Designing a minibinder against a Bacillus YpoC-like domain-containing protein

Target sequence: MGKQLNVNIPTPFLHPLFFKESGQEFELHDESLETLVDLPFIYDIAHCLSIETNKPWEEREQTVAYLLSRWFESKNLLRELFGNRRRNEAKPIMSTNIAAFIMALNWTNKKPVTTLTNWKDALGTLEIKPVNCLERLEYIINSPDHYHSYLQLVELFEELNKQYQLSIMKEKSSLRT

Starting binder sequence: SRHLSRAEFSRYAAELRRALERARAASTGSDREFADKMLDFNAGAQSVDLLDFVPRALESVFGV

Computed backbone of the complex, before any changes:
Amino acid sequence: MGKQLNVNIPTPFLHPLFFKESGQEFELHDESLETLVDLPFIYDIAHCLSIETNKPWEEREQTVAYLLSRWFESKNLLRELFGNRRRNEAKPIMSTNIAAFIMALNWTNKKPVTTLTNWKDALGTLEIKPVNCLERLEYIINSPDHYHSYLQLVELFEELNKQYQLSIMKEKSSLRT
Amino acid sequence: SRHLSRAEFSRYAAELRRALERARAASTGSDREFADKMLDFNAGAQSVDLLDFVPRALESVFGV
């Protein structure tokens, strides 16, 4: 049995793209891999509140790989939805995957997500990130239901995936010496 | 996890090397550069990497 936990979304995480209400609560019934996507930022929020849970940024080989696998599933669906001008159906899926990208980006750097409301400053501290990530992510966050935002998100995930894999390889290689 | 014999290790390493060489040959730009990095990594890989990380990374980036 995992931990049963109710938390209110703290102020640094109150970004309207991801959370509709200031009084919104998360319920964490177990700490399965599915919760990484189904409860976006739940572990980062728990860390912010000093609540003991899994720390996905400390297990990036498993956790980022899982986020990428869920993204690959969503990528094909989003292409179909945008291709058929079904933007309203695409938007919530885009929000989910923008959250997944932010988590994957931070966890690749072995850091939790610490803020969504001041994400630009936090992004500036990350060593492993796609080129021009700030400007590209800002466009996506401001226009999540646009086809061009989807295309940018595809490119960002592809670039992050390669940098993630390279970082894992470098870490594994250094342990061999 | 550490179930590979020395003979099995050599075979799996060679199989992955050939798959990476094919991915490299079919790639340009950053994908080709990534394939080169994976080939270097694969040359020094351990059993756990050959069974798990390398095949997953190869599939994730190149779809194979």

All structures and binding effects described here are inferred by computation, not observed in experiments.

Mutant 1. Introducing M38L into the binder increases its predicted affinity for the target. Met38, in the binder's second helix, rests against target Met169, and Leu38 keeps that contact. Leucine is similarly hydrophobic but branched and less flexible, so it may cover the same surface while giving up less freedom of movement. The mutant becomes the parent sequence, the design against which the next substitution is judged.

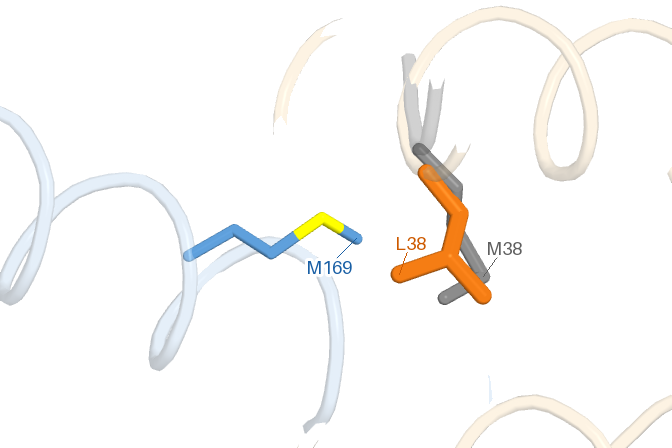
M38L beside target Met169, with the old side chain in gray, the new one in orange and the target in blue. These views use one predicted model apiece and draw its polar contacts as dashes; only those that persist from model to model count as bonds in the text.

Mutant 2. For D49E, the computed call is much worse. Asp49, in the binder's third helix, forms a salt bridge with target Lys172, whereas the Glu49 mutant cannot be placed reliably on the target at all. Both side chains are acidic, so charge alone does not explain the difference. Glutamate's extra methylene may put the carboxylate in an unsuitable position. Asp49 stays.

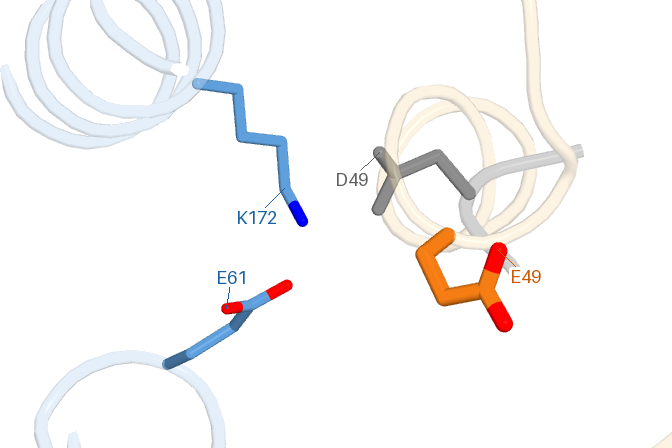
D49E with target Glu61 and Lys172.

Mutant 3. Following F34L, the target is expected to be bound far more weakly than by the parent sequence. Phe34, in the binder's second helix, lies against target Lys162, Gln165, Leu166 and Met169, a surface made of hydrophobic side chains and the aliphatic stems of polar ones. With Leu34, no convincing complex emerges. Leucine preserves the hydrophobic character, but probably lacks the breadth of the flat aromatic ring. The substitution is discarded.

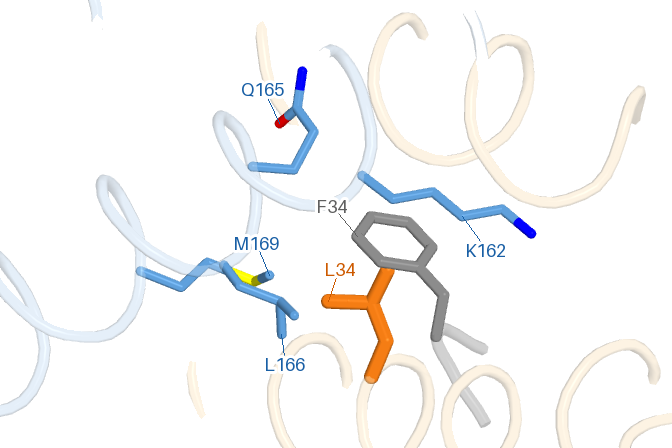
F34L with target Lys162, Gln165, Leu166 and Met169.

Mutant 4. Introducing F34A sharply lowers the binder's predicted affinity. Alanine leaves only a methyl group where the ring covered the target patch from Lys162 to Met169, and the binding arrangement is again uncertain. Alanine is an excellent helix former, so the likely problem is lost packing. Together with the leucine result, this suggests that the site needs a large nonpolar side chain, and Phe34 is retained.

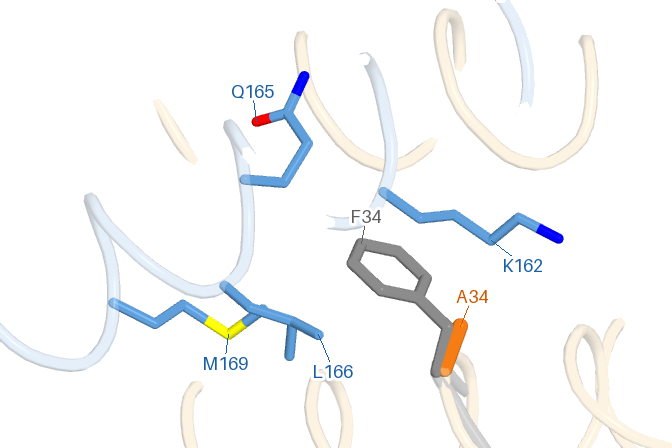
F34A overlaid on the parent's pose, with target Lys162, Gln165, Leu166 and Met169.

Mutant 5. For A57V, the predicted call is better. Ala57, in the binder's third helix, only grazes target Gln165, while Val57 sits firmly against it. The added methyl groups plausibly fill a small gap, a reminder that a polar target residue can offer a packing surface. A close approach between two negative charges, binder Asp52 and target Glu61, also disappears and may contribute. Val57 joins the parent sequence.

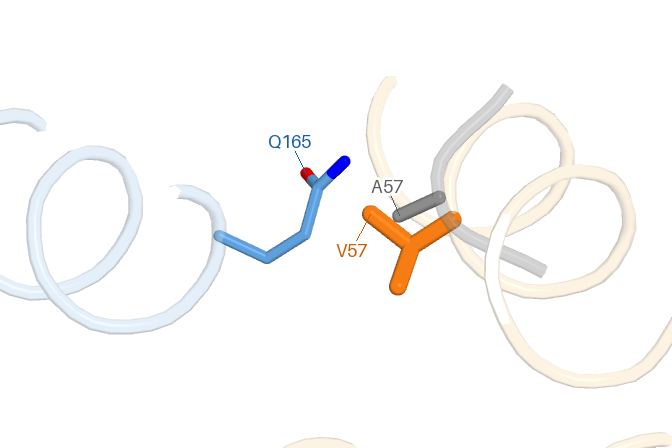
A57V next to target Gln165.

Mutant 6. Following P55A, the binder is predicted to hold the target more tightly than the parent sequence does. Neither Pro55 nor Ala55 makes a lasting contact with the target, so the contacts do not explain the gain. The position lies in the third helix, however, and proline lacks the amide hydrogen used in helical hydrogen bonding. Alanine may steady the helix that presents binder Phe53 and Val57. It is carried forward.

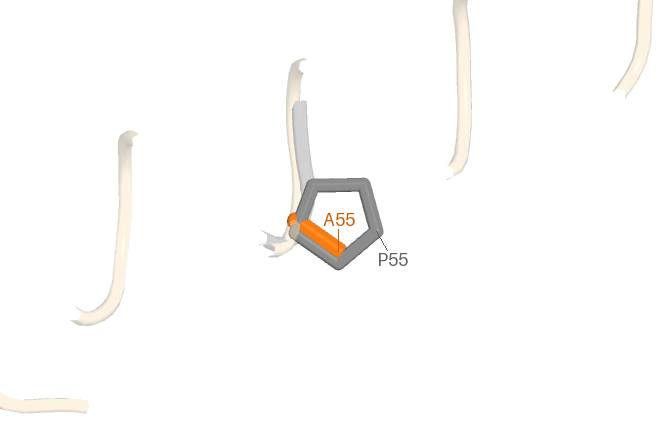
P55A, with no target residue near enough to be drawn.

Mutant 7. Introducing S30D/S60D greatly reduces the modelled affinity. In the parent, Ser30 of the second helix hydrogen-bonds to target Lys162, and Ser60 of the third helix forms side-chain and backbone hydrogen bonds with target Asn161. These bonds are lost: Asp30 merely brushes Lys162, and Asp60 is only just in reach of Asn161 and Gln165. An acid near a lysine looks attractive, but no salt bridge forms at position 30. The small hydroxyl groups may simply fit better, although the loss cannot be assigned to either substitution alone. Both serines stay.

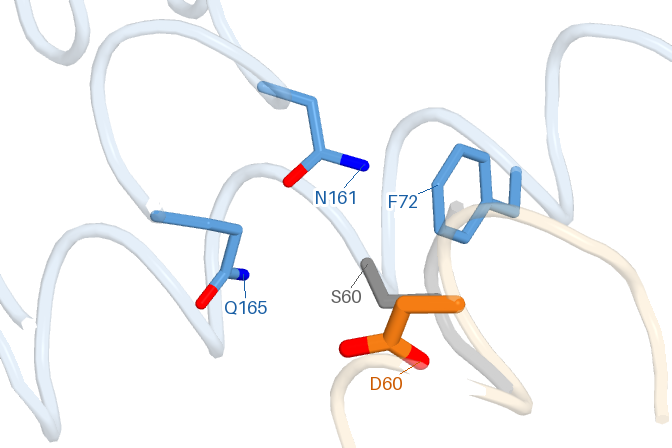
S60D with target Phe72, Asn161 and Gln165.

Mutant 8. For G44Q/V57E, the computed call is far worse. In the parent, Gly44 at the end of the second helix makes slight contact with target Arg176, and Val57 lies against target Gln165. The mutant has no dependable placement on the target. Glutamine adds bulk where there was no side chain, and glutamate puts a charge where a nonpolar group was packed. Either could be responsible, and neither is kept.

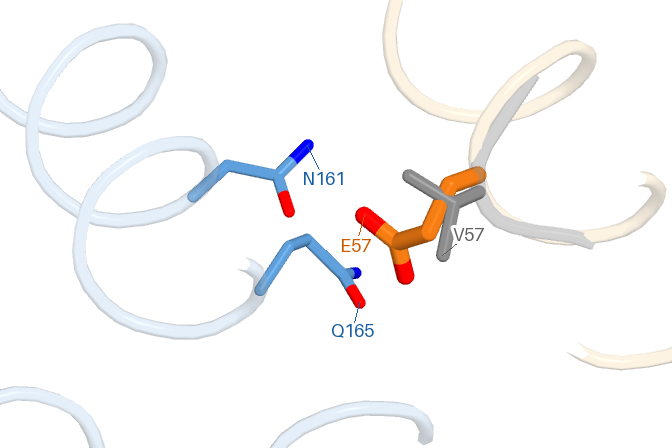
V57E overlaid on the parent's pose, with target Asn161 and Gln165.

Mutant 9. Following E8Q, the target is expected to be bound about as well as by the parent sequence. Position 8 is in the binder's first helix and has no persistent target contact as either glutamate or glutamine. Removing a charge while preserving size appears to matter little at this site away from the interface. The parent keeps Glu8.

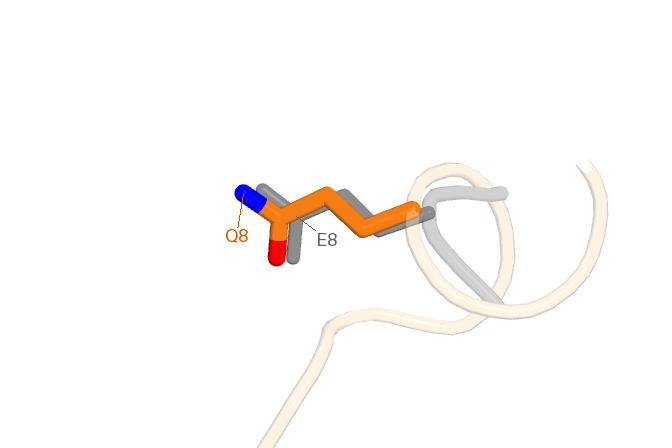
E8Q, which has no target residue close enough to show.

Mutant 10. Introducing S5T leaves the predicted affinity essentially unchanged. Ser5 lies in a loop near the binder's N-terminus, and neither it nor Thr5 engages the target consistently. Threonine retains the hydroxyl and adds a methyl group, which apparently finds nothing useful to do. The parent sequence is unchanged.

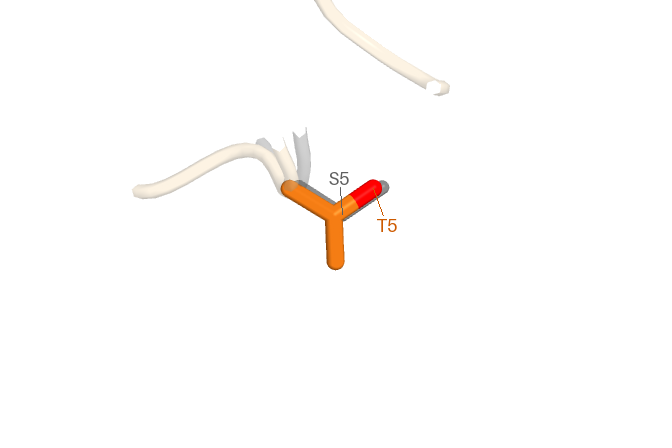
S5T, with no target residue in drawing range.

Mutant 11. For E15R/F53R, the predicted call is much worse. Position 15, in the first helix, has no stable target contact before or after. Phe53, in the third helix, nestles against target Ile168, Met169 and Lys172. Arg53 still reaches Ile168 and Met169 and gains a salt bridge to target Glu61 and a hydrogen bond to target Gln165, but leaves Lys172. Meanwhile, binder Phe34 loses contact with Gln165 and Met169, and binder Phe41 with Lys172. The new polar bonds probably fail to repay the disturbed aromatic packing, though an effect of the charge reversal at position 15 cannot be excluded. Both substitutions are dropped.

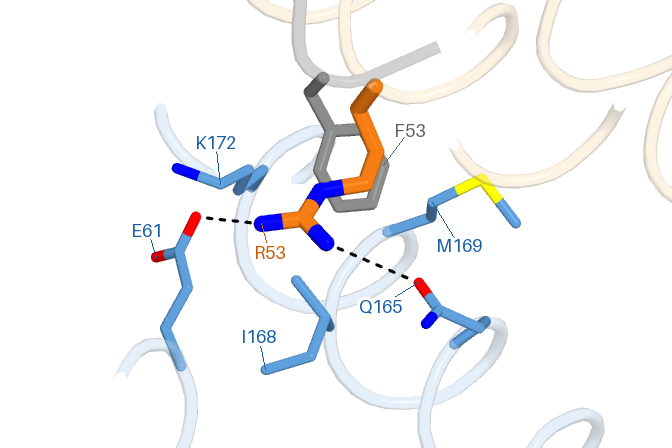
F53R with target Glu61, Gln165, Ile168, Met169 and Lys172.

Mutant 12. Following S30A/L38E, binding is predicted to be far weaker than with the parent sequence, and no clear docking arrangement is found. Alanine removes the hydroxyl that binder Ser30 uses to bond with target Lys162. Glutamate replaces the leucine lying against target Met169, where a carboxylate would shed water without gaining a complementary charge. Both are plausible costs, and this mutant does not separate them. Ser30 and Leu38 remain.

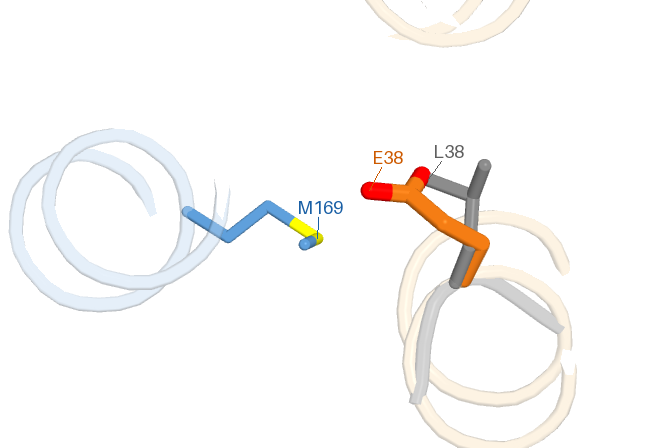
L38E overlaid on the parent's pose, beside target Met169.

Mutant 13. Introducing F41V causes a large drop in predicted affinity. Phe41, in the binder's second helix, covers target Met169 and Lys172, but with Val41 the model of the complex becomes unreliable. Valine is probably too short to span this surface, and its branching near the backbone also makes it a poorer helix former. As at position 34, hydrophobicity alone seems insufficient. Phe41 is retained.

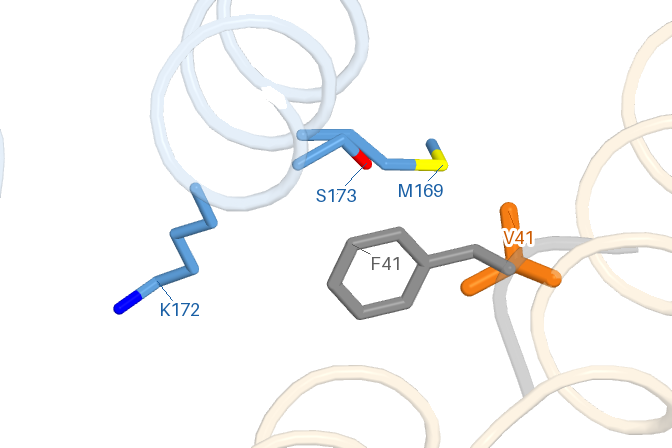
F41V with target Met169, Lys172 and Ser173.

Mutant 14. For K37F/Q46Y, the computed call is far worse. In the parent, Lys37 of the second helix leans on target Leu166, and Gln46, in the following loop, lightly touches target Arg176. The mutant docks differently: Phe37 meets target Tyr66 and Ser69, while Tyr46 lies against target Asn76 and hydrogen-bonds to it. These contacts belong to another arrangement, so they are not additions to the existing interface. The new rings may disrupt the original fit or favor a competing one, and their individual roles are unresolved. Neither is adopted.

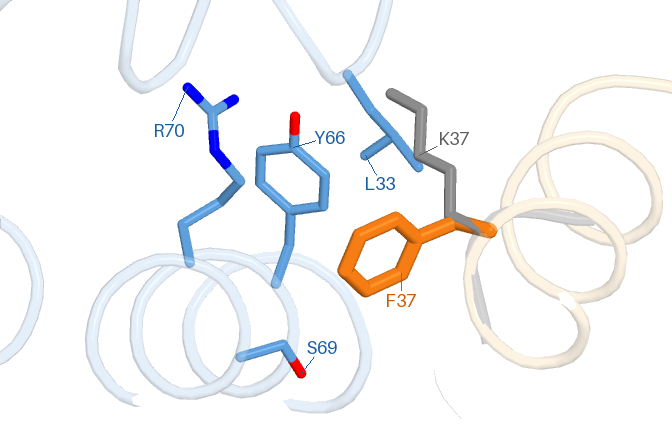
K37F with the parent binder overlaid on the mutant's pose, showing target Leu33, Tyr66, Ser69 and Arg70.

Mutant 15. Following L20I/L50E, the target is expected to be bound better than by the parent sequence. Position 20, in the first helix, makes no steady contact with the target as either residue. In the third helix, Leu50 rests on target Lys172, whereas Glu50 forms a salt bridge with target Arg176. Binder Phe41 and Gln46 also settle against Arg176, and Phe41 gains a backbone hydrogen bond to it. The glutamate may hold this flexible arginine where its neighbors can engage it. That makes L50E the more evident explanation, but it is not tested without L20I, and both enter the parent sequence.

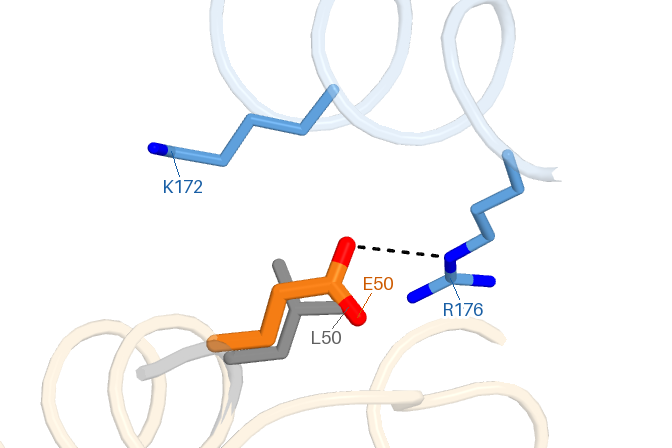
L50E with target Lys172 and Arg176.

Mutant 16. Introducing F34K/V57I strongly decreases the predicted affinity. Ile57 keeps valine's contact with target Gln165, but of the patch that Phe34 covered, Lys34 reaches only target Leu166. Binder Ser30 and Asp31 lose their hydrogen bond and salt bridge to target Lys162, and binder Lys37 leaves Leu166, although Phe53 gains contact with Gln165. A slender, positive side chain is probably a poor replacement for a ring beside a target lysine. This agrees with the other substitutions of Phe34, but the effect of Ile57 is not isolated. Neither is kept.

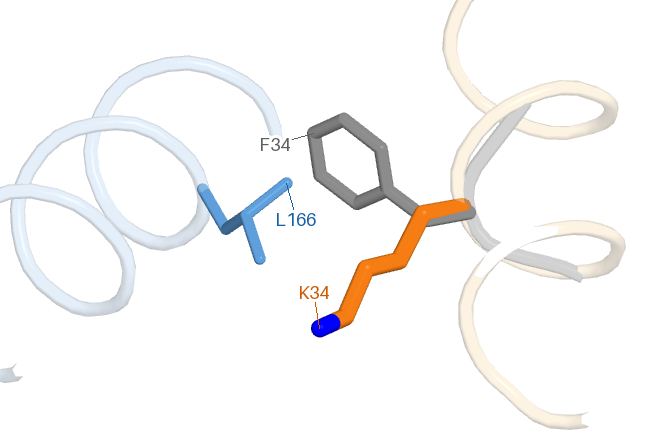
F34K with the parent binder overlaid on the mutant's pose, showing target Leu166.

The best design overall is mutant 15, which carries L20I/M38L/L50E/P55A/A57V. It is predicted to bind far better than the starting binder, and its interface is modelled with confidence.

Final binder sequence: SRHLSRAEFSRYAAELRRAIERARAASTGSDREFADKLLDFNAGAQSVDELDFVARVLESVFGV

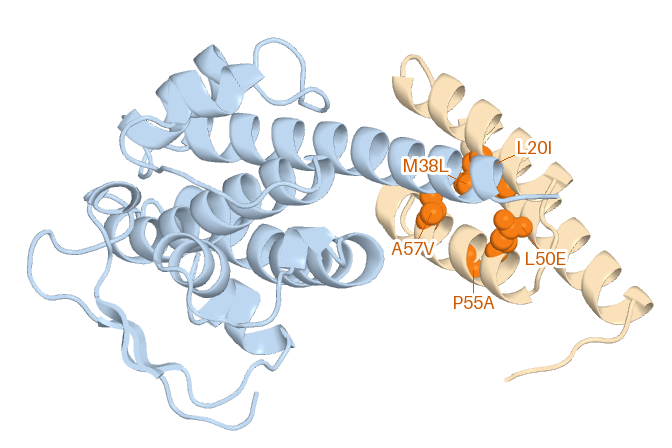
The final complex, with the target in pale blue, the binder in pale orange and the side chains that differ from the start as orange spheres.

What the predictions favor for this target is a broad nonpolar face laid along its helix from Asn161 to Lys172. Binder Phe34, Phe41 and Phe53 surround target Met169, and the evidence for large rings is clearest at positions 34 and 41, where single substitutions show their importance. Smaller aliphatic side chains complete the face: Leu38 against Met169, Val57 against Gln165 and Val61 against Lys162, with binder Lys37 resting on Leu166.

At the ends of this face, the predictions favor well-placed polar groups. Binder Ser30 and Asp31 engage target Lys162, and Ser60 bonds to Asn161. At the other end, Glu50 pairs with target Arg176, supported by Gln46 and backbone hydrogen bonds involving Phe41 and Gly44. Aspartate is preferred to glutamate at position 49, although its salt bridges are not among the final contacts, and alanine is preferred to proline at position 55.

The predictions argue against shrinking the rings at positions 34 and 41. Less certainly, because the substitutions come in pairs, they also argue against charges at positions 34, 38, 53 and 57, replacing the interface serines, and adding rings at positions 37 and 46. A new polar contact appears worthwhile only when the central packing survives it.